User: The target is the [ribosomal protein bS18]-alanine N-acetyltransferase of a Mollicutes bacterium, possibly just one domain, and the binder is a nanobody. Where do they meet?

Target: MIREVNSDDIIAIQELIKELDSNVQIDINNDPFTHYYLFYEDSEIKGFISYAIIYERCELNYILVKSKYRHQGIASKLIEHMIKYCYNSNCVNITLEVNENNNRAITLYRKYGFKEIAIRKNYYGTEHGILMERVLNRE

Starting nanobody: QVQLQESGGGLVQPGGSLRLSCAASGSVLLFRYMGWYRQPPGKQREWVATIVDDGKTFYADSVKGRFAISRDNAKNTVYLQMNDLKPEDTAVYYCNARRLRRQSWGQGTQVTVSS

In silico complex, binder last:
């Protein structure tokens, strides 16, 4: 259901990224820190997550679900996978930035323990970015 | 967007030193991670060093103790001091800046270590 992206998936993932931002072009082969996972079901890629782990810190890059499959818990499953991966990778936190007007995404991130820690003025042109963080506790 | 411009590459003898610079322009926001990568002849690009905005530094094992990364926020510039250079350090060196979903790469600067 959730699996790592391989070279055969690149075209399909680029199509999904265009739904998010038509100006986004990612060369996933030249970034050794970034992890790419997809949600695969019914012979179809329905969602995608990308996050970077640089030693002890994780940064969420993208989380995307095809518009026709939204509201089916796919984004939640992708976030849960990332959090589990980050625990297993000895990360101390996960951070992200989200458009201040994206209340649905902010609500979802709060459900998974992310807290607002800063505002980035005009990060999205004239709109602000909210920096959110989940601290990962160790035992 | 951020534009990155490397400088300081050149030809040096084994055991010598070089200092690479990477000037960043076009952004008010500092990137959280800045770093250096290199591509040796005929090989894939490999990570060299990273500096975090809180001052932490990280190095590939092959350069630990010989290379030092530093950052001058007033000049928006990152440096790579390379000491005790070896022929295997020969590569095109690329500057990288990243924060979350944003990344920028420089054009590269050639470093050649030749006996």
């Amino acid at each position: 259901m959730i699996r790592e992206v391989n070279s055969d998936d690149i075209i399909a993932i680029q199509e999904l990224i265009k739904e998010l931002d038509s100006n986004v072009q990612i060369d996933i082969n030249n970034d050794p820190f970034t992890h790419y996972y997809l949600f695969y079901e019914d012979s179809e890629i329905k969602g995608f997550i990308s996050y970077a782990i640089i030693y002890e810190r994780c940064e969420l890059n993208y989380i995307l679900v095809k518009s026709k499959y939204r509201h089916q818990g796919i984004a939640s499953k992708l976030i849960e996978h990332m959090i589990k991966y980050c625990y297993n990778s000895n990360c101390v936190n996960i951070t992200l930035e989200v458009n201040e007007n994206n209340n649905r995404a902010i609500t979802l991130y709060r459900k998974y323990g992310f807290k607002e820690i800063a505002i980035r003025k005009n990060y999205y042109g004239t709109e602000h970015g909210i920096l959110m963080e989940r601290v990962l506790n160790r035992e | 967007q951020v534009q990155l411009q490397e400088s300081g590459g050149g030809l040096v003898q084994p055991g010598g030193s070089l200092r690479l610079s990477c000037a960043a322009s076009g952004s008010v926001l500092l990137f959280r991670y800045m770093g250096w990568y290199r591509q040796p002849p005929g090989k894939q690009r490999e990570w060299v060093a990273t500096i975090v905005d809180d001052g932490k530094t990280f190095y590939a094992d092959s350069v630990k103790g010989r290379f030092a990364i530093s950052r001058d926020n007033a000049k928006n510039t990152v440096y790579l001091q390379m000491n005790d250079l070896k022929p295997e350090d020969t590569a095109v060196y690329y500057c990288n800046a990243r924060r979350l979903r944003r990344q920028s790469w420089g054009q590269g600067t050639q470093v050649t270590v030749s006996s």

Advisor: The site spans target strands carrying Ile54, Arg57, Glu59, Thr95, Glu97 and Arg120, and loops carrying Phe33, Tyr55 and Tyr123. Numbering is sequential along each chain, without an antibody scheme. All structures and outcomes here are computed, not measured.

User: In the first trial, is complex formation favoured by Leu100 to Ile with Arg101 to Phe, in the nanobody's CDR3?

Advisor: It is predicted to be disfavoured. Binder Leu100 originally rests against target Glu59 and residues 95 to 97, while Arg101 hydrogen-bonds to the target's Tyr124 and backbone. Phe cannot make such side-chain bonds, but the variant's placement is too uncertain to establish a cause.

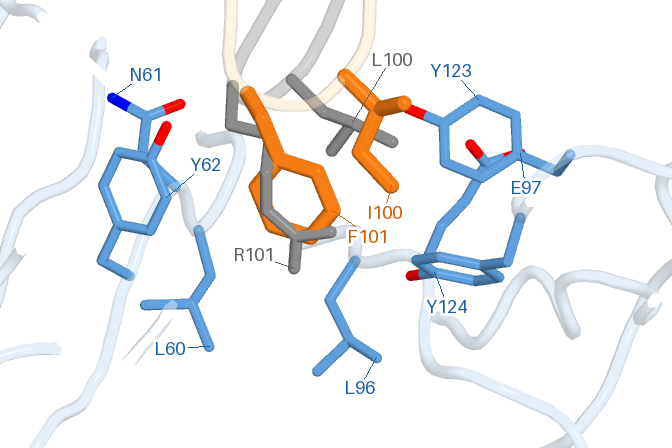
Leu100 to Ile and Arg101 to Phe are overlaid on the earlier pose near target Asn61 and Glu97, with old side chains gray, new ones orange and target residues blue. Each close-up shows one of several predicted models, with close polar atoms joined by dashes; the description keeps to bonds found in a majority of the models.

User: Do Leu100 to Tyr and Gln103 to Glu loosen the binder's hold?

Advisor: No, the modelled hold becomes firmer, making this the best design so far. In a shifted pose, Tyr100 keeps leucine's packing partners, reaches target Leu131 and hydrogen-bonds to target Thr95, though a backbone bond to target Glu59 goes. Glu103, also in CDR3, gains a hydrogen bond to target Asn29. Either mutation could be responsible.

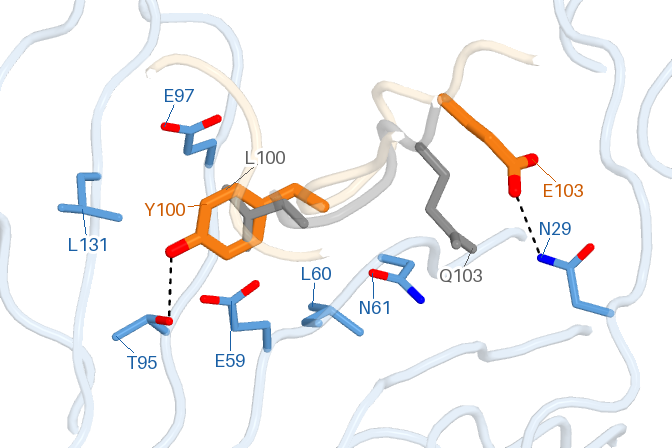
Leu100 to Tyr and Gln103 to Glu appear with target Asn29, Thr95 and Leu131.

User: Rate Lys56 to Trp in CDR2, with Arg101 to Met, for affinity.

Advisor: Negative, by prediction. Trp56 lies against target Tyr55 as lysine did, and Met101 still touches target Tyr62. Both remove positive charge near an acidic site, and binder Arg99 loses a salt bridge to target Glu59, which may contribute.

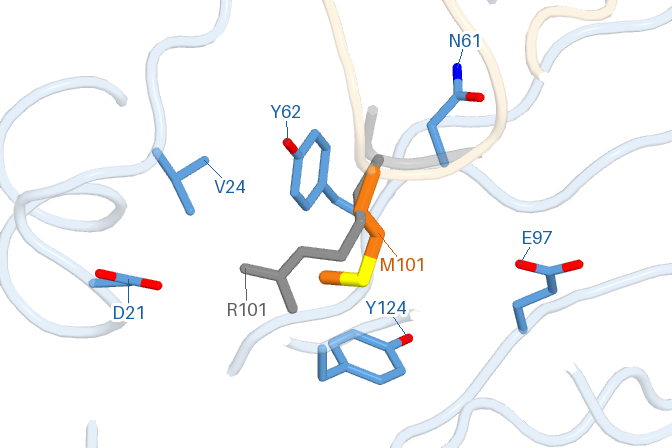
Arg101 to Met is shown near target Asn61 and Tyr62.

User: Is binding preserved, improved or reduced following Arg101 to Ser and Arg102 to Asp, in CDR3?

Advisor: Predicted binding is greatly reduced. The arginines lean on target Tyr62 and Tyr123, respectively. Shorter side chains might forfeit that packing, and Asp might be repelled by the acidic site, but the variant cannot be placed reliably.

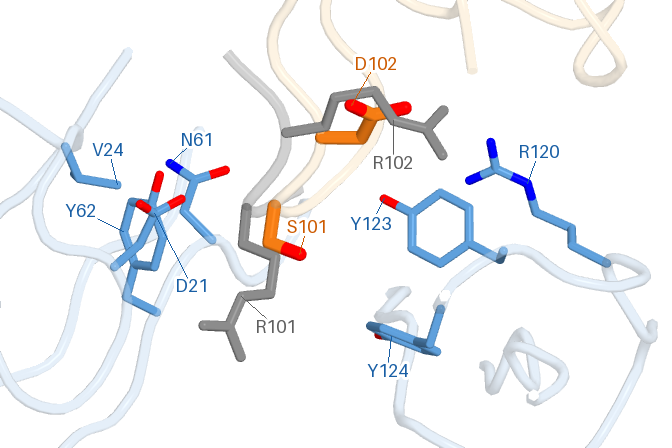
Arg101 to Ser and Arg102 to Asp appear with target Tyr62 and Tyr123.

User: Do Tyr33 to Asn in CDR1, Val52 to Thr in CDR2 and Arg102 to Ile favour complex formation?

Advisor: They disfavour it in the model. Asn33 trades contact with target Ala52 for a hydrogen bond to target Glu59, Thr52 only grazes target Ile54, and Ile102 stays against target Tyr123. Binder Arg99 again loses its salt bridge. No single mutation can be blamed.

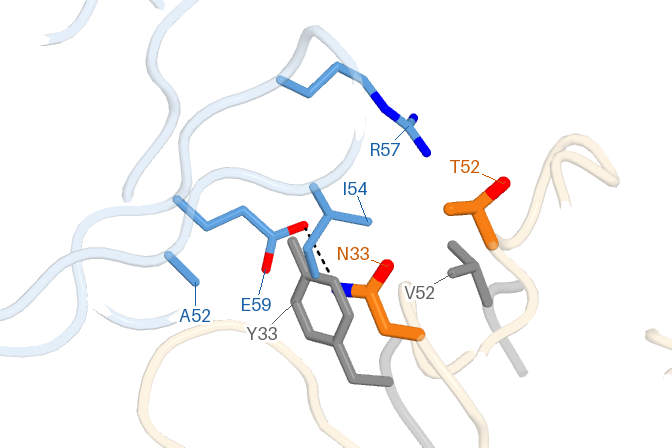
Tyr33 to Asn and Val52 to Thr are shown beside target Ile54 and Glu59.

User: Does the hold weaken with Tyr33 to Asn, Phe58 to Leu and Arg99 to Tyr?

Advisor: No, it is predicted to tighten, and all three carry forward. In CDR3, Tyr99 exchanges arginine's salt bridge for hydrogen bonds to target Glu97 and Arg120 and packing against target Tyr123. A neutral, polar ring plausibly suits these mixed charges. The pose shifts: binder Asn33 bonds to target Glu59, and CDR2's Leu58 meets target Ile54 and Tyr55 instead of Phe33.

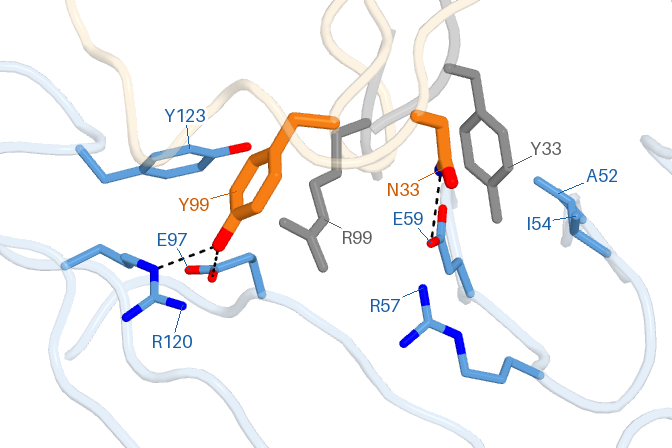
Arg99 to Tyr and Tyr33 to Asn appear with target Glu59, Glu97, Arg120 and Tyr123.

User: How do Leu58 to Phe and Tyr100 to Phe rate for affinity?

Advisor: Negative, as computed. Phe100 keeps the same packing partners but lacks the hydroxyl that bonds to target Thr95, suggesting that bond matters. However, Phe58 adds contact with target Phe33 while binder Thr57 loses its backbone bond to target Tyr55, so the hydroxyl's effect is not isolated.

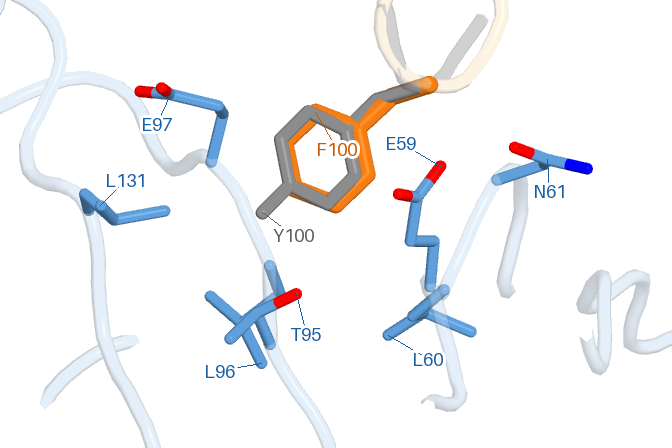
Tyr100 to Phe is shown against target Thr95 and Leu131.

User: What happens to binding after Val28 to Ile in CDR1, with Val52 to Thr?

Advisor: It is predicted to improve, giving a new best design so far. Binder position 28 has no lasting target contact either way, and Thr52 touches target Ile54 as valine did. The contacts do not explain the gain.

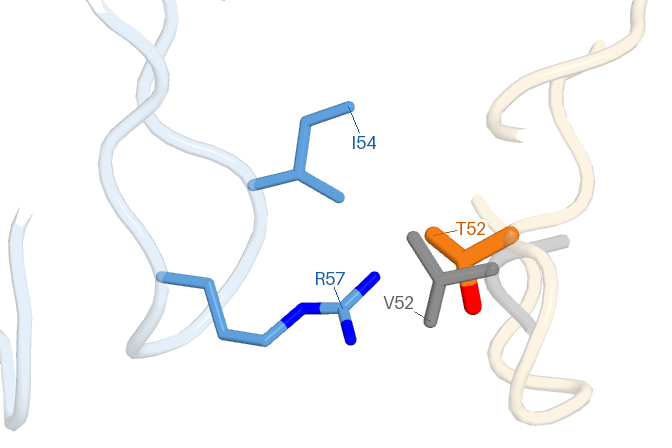
Val52 to Thr appears beside target Ile54 and Arg57.

User: Is the complex favoured or disfavoured by Leu29 to Ala in CDR1 and Asp53 to Ile in CDR2?

Advisor: Disfavoured, the prediction says. Ala29 seems too short to reach target Arg120 as leucine did, and uncharged Ile53 cannot keep the salt bridge to target Arg57. Binder Lys56 also loses its pairing with target Glu56.

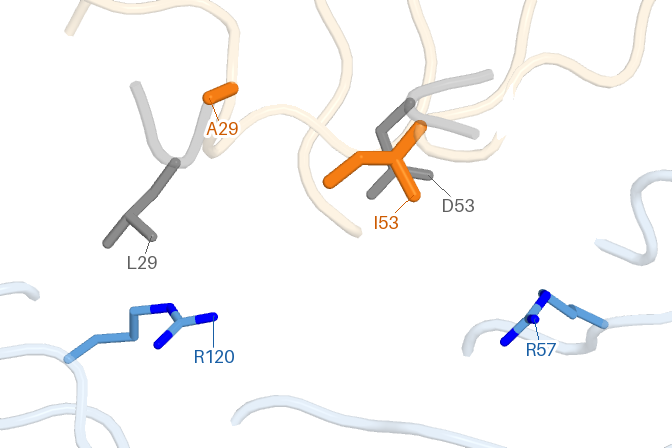
Asp53 to Ile and Leu29 to Ala are shown with target Arg57 and Arg120.

User: Do Thr57 to Val in CDR2, Tyr100 to Arg and Arg102 to Tyr reduce the hold?

Advisor: No, the expected hold is about the same, and they are not kept. Arg100 still bonds to target Thr95 and adds a salt bridge to target Glu97. That may offset the hydrogen bonds lost from binder position 57 to target Tyr55 and from 102 to target Tyr123.

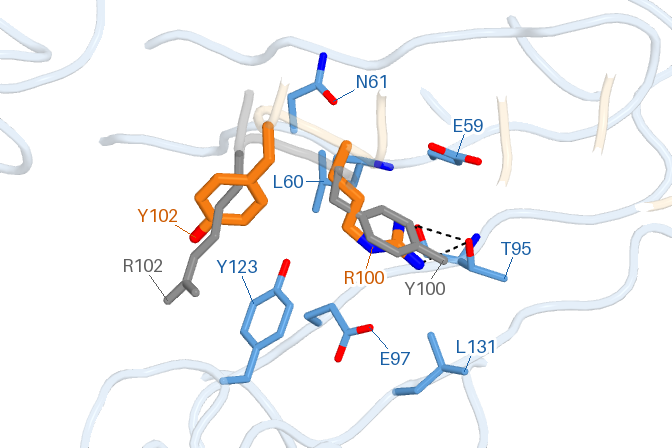
Tyr100 to Arg and Arg102 to Tyr appear with target Thr95, Glu97 and Tyr123.

User: Rate Tyr99 to Gln, Tyr100 to Leu and Arg101 to Phe together.

Advisor: Strongly negative for predicted affinity. Gln99 and Leu100 merely brush the target, and Phe101 retains only the packing on target Tyr62. Hydrogen bonds to target Asn61, Thr95, Glu97, Arg120 and Tyr124 disappear, suggesting that CDR3 loses its anchorage.

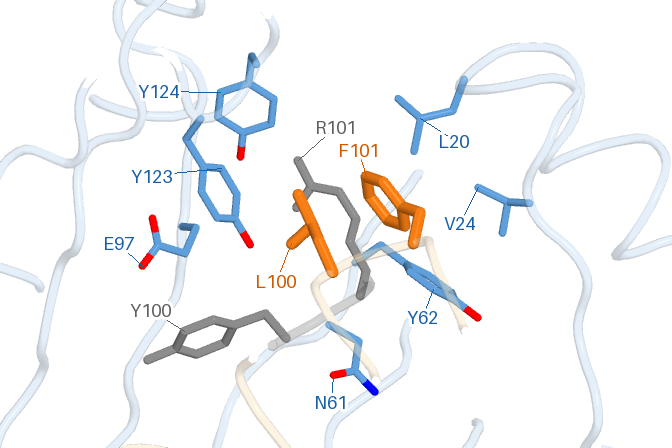
Tyr100 to Leu and Arg101 to Phe are shown near target Tyr62, Glu97 and Tyr124.

User: Is binding preserved following Asp54 to Asn and Thr57 to Ser, in CDR2?

Advisor: Yes, modelled binding is preserved, and the best design so far stands. Asn54 gives up a salt bridge to target Arg57 but also ends a like-charge encounter with target Glu56, effects that may cancel. Ser57 keeps the backbone bond to target Tyr55.

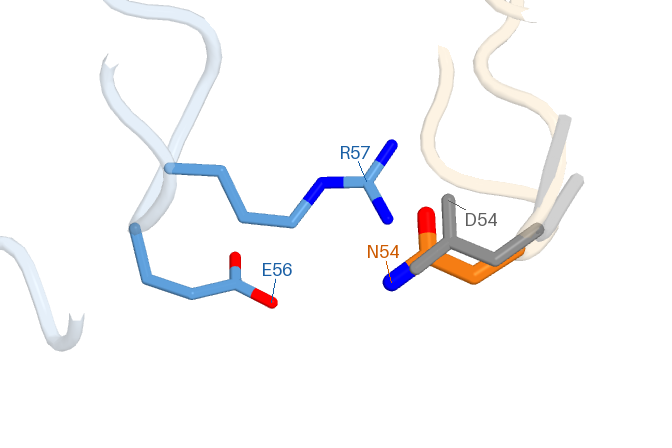
Asp54 to Asn appears beside target Glu56 and Arg57.

User: Do Asp53 to Ser and Tyr99 to Thr favour or disfavour the complex?

Advisor: They are predicted to disfavour it strongly. Ser53 loses the salt bridge to target Arg57. Thr99 only skims target Tyr123 and, despite its hydroxyl, is probably too short to bond to target Glu97 and Arg120.

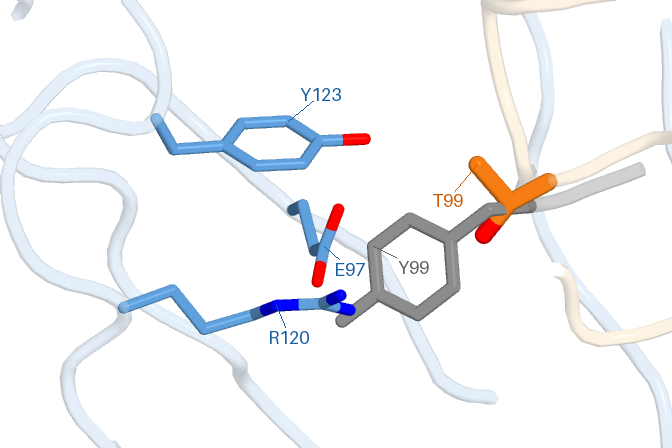
Tyr99 to Thr is shown with target Glu97, Arg120 and Tyr123.

User: Is the hold reduced by Leu30 to Ile in CDR1, Lys56 to Arg and Arg101 to Asn?

Advisor: No, the computed hold is firmer, and all three are kept. Asn101 sheds several of arginine's contacts but still meets target Tyr62 and Tyr124, and adds a hydrogen bond to target Tyr123, so positive charge seems dispensable here. Arg56 preserves the salt bridge to target Glu56, and binder position 30 still has no stable contact. The trial does not separate their contributions.

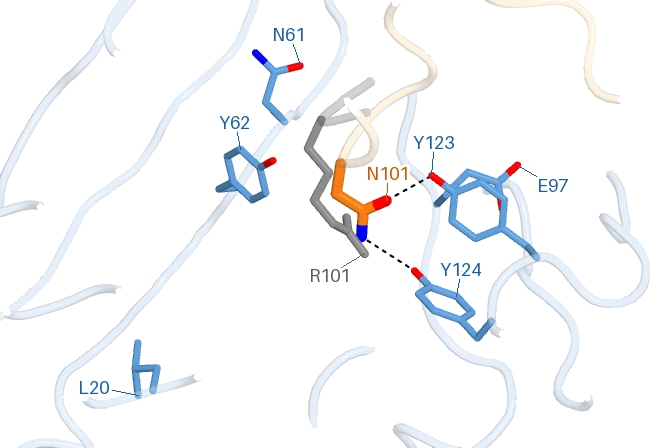
Arg101 to Asn appears among target Tyr62, Tyr123 and Tyr124.

User: Are Tyr99 to Ile and Tyr100 to Arg positive, negative or null for affinity?

Advisor: Strongly negative, according to the prediction. Ile99 loses tyrosine's hydrogen bonds and close packing. Arg100 forms salt bridges to target Glu59 and Glu97 but approaches the target's positive Arg120. Since Arg100 is tolerated in an earlier combination, losing Tyr99 is the likelier cause.

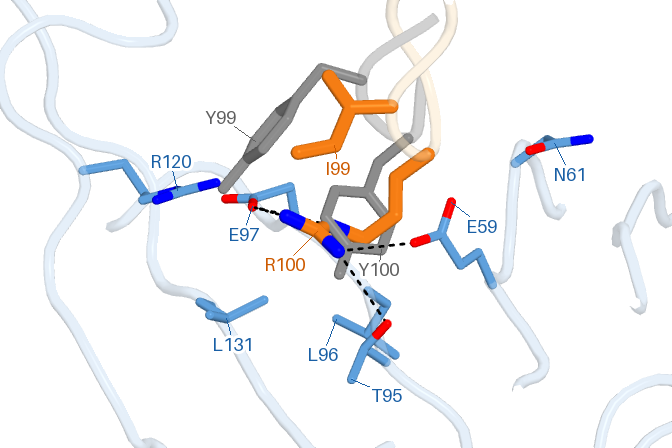
Tyr100 to Arg and Tyr99 to Ile are shown near target Glu59, Glu97 and Arg120.

User: Which design is best overall, and what does this target want?

Advisor: The best is the one that adds Ile30, Arg56 and Asn101 to the retained Ile28, Asn33, Thr52, Leu58, Tyr99, Tyr100 and Glu103. Its predicted binding is far better than the starting nanobody's, and its interface is modelled with confidence.

Final nanobody: QVQLQESGGGLVQPGGSLRLSCAASGSILIFRNMGWYRQPPGKQREWVATITDDGRTLYADSVKGRFAISRDNAKNTVYLQMNDLKPEDTAVYYCNARYYNRESWGQGTQVTVSS

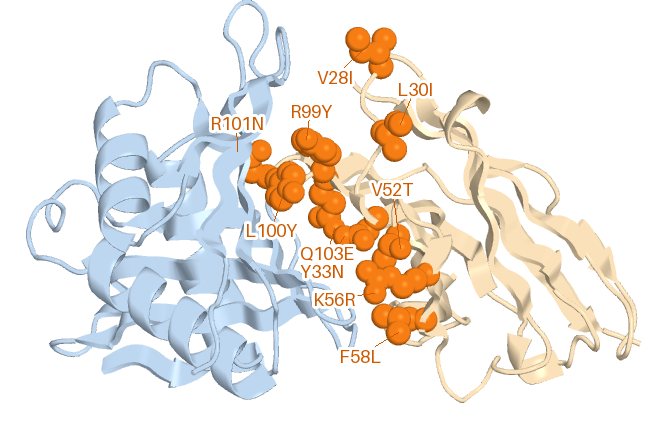
The whole final complex shows the target in pale blue and the binder in pale orange, with side chains that differ from the start as orange spheres.

The predictions favour a CDR3 that combines packing with hydrogen bonding. Binder position 99 suits Tyr, reaching target Glu97, Arg120 and Tyr123. Position 100 suits a large side chain that can bond to target Thr95, with Tyr in the best design. Position 101 suits polar Asn among the target's tyrosines, and Arg102 bonds to target Tyr123.

Around that core, they favour binder Asp53 opposite target Arg57, a positive residue at 56 opposite target Glu56, Leu58 against target Ile54 and Tyr55, and Asn33 bonding to target Glu59.

They argue against replacing binder Tyr99, removing the charge at 53, putting hydrophobic Phe or Met at 101, or making 102 acidic. Every trial combines mutations, so each of these preferences remains an inference.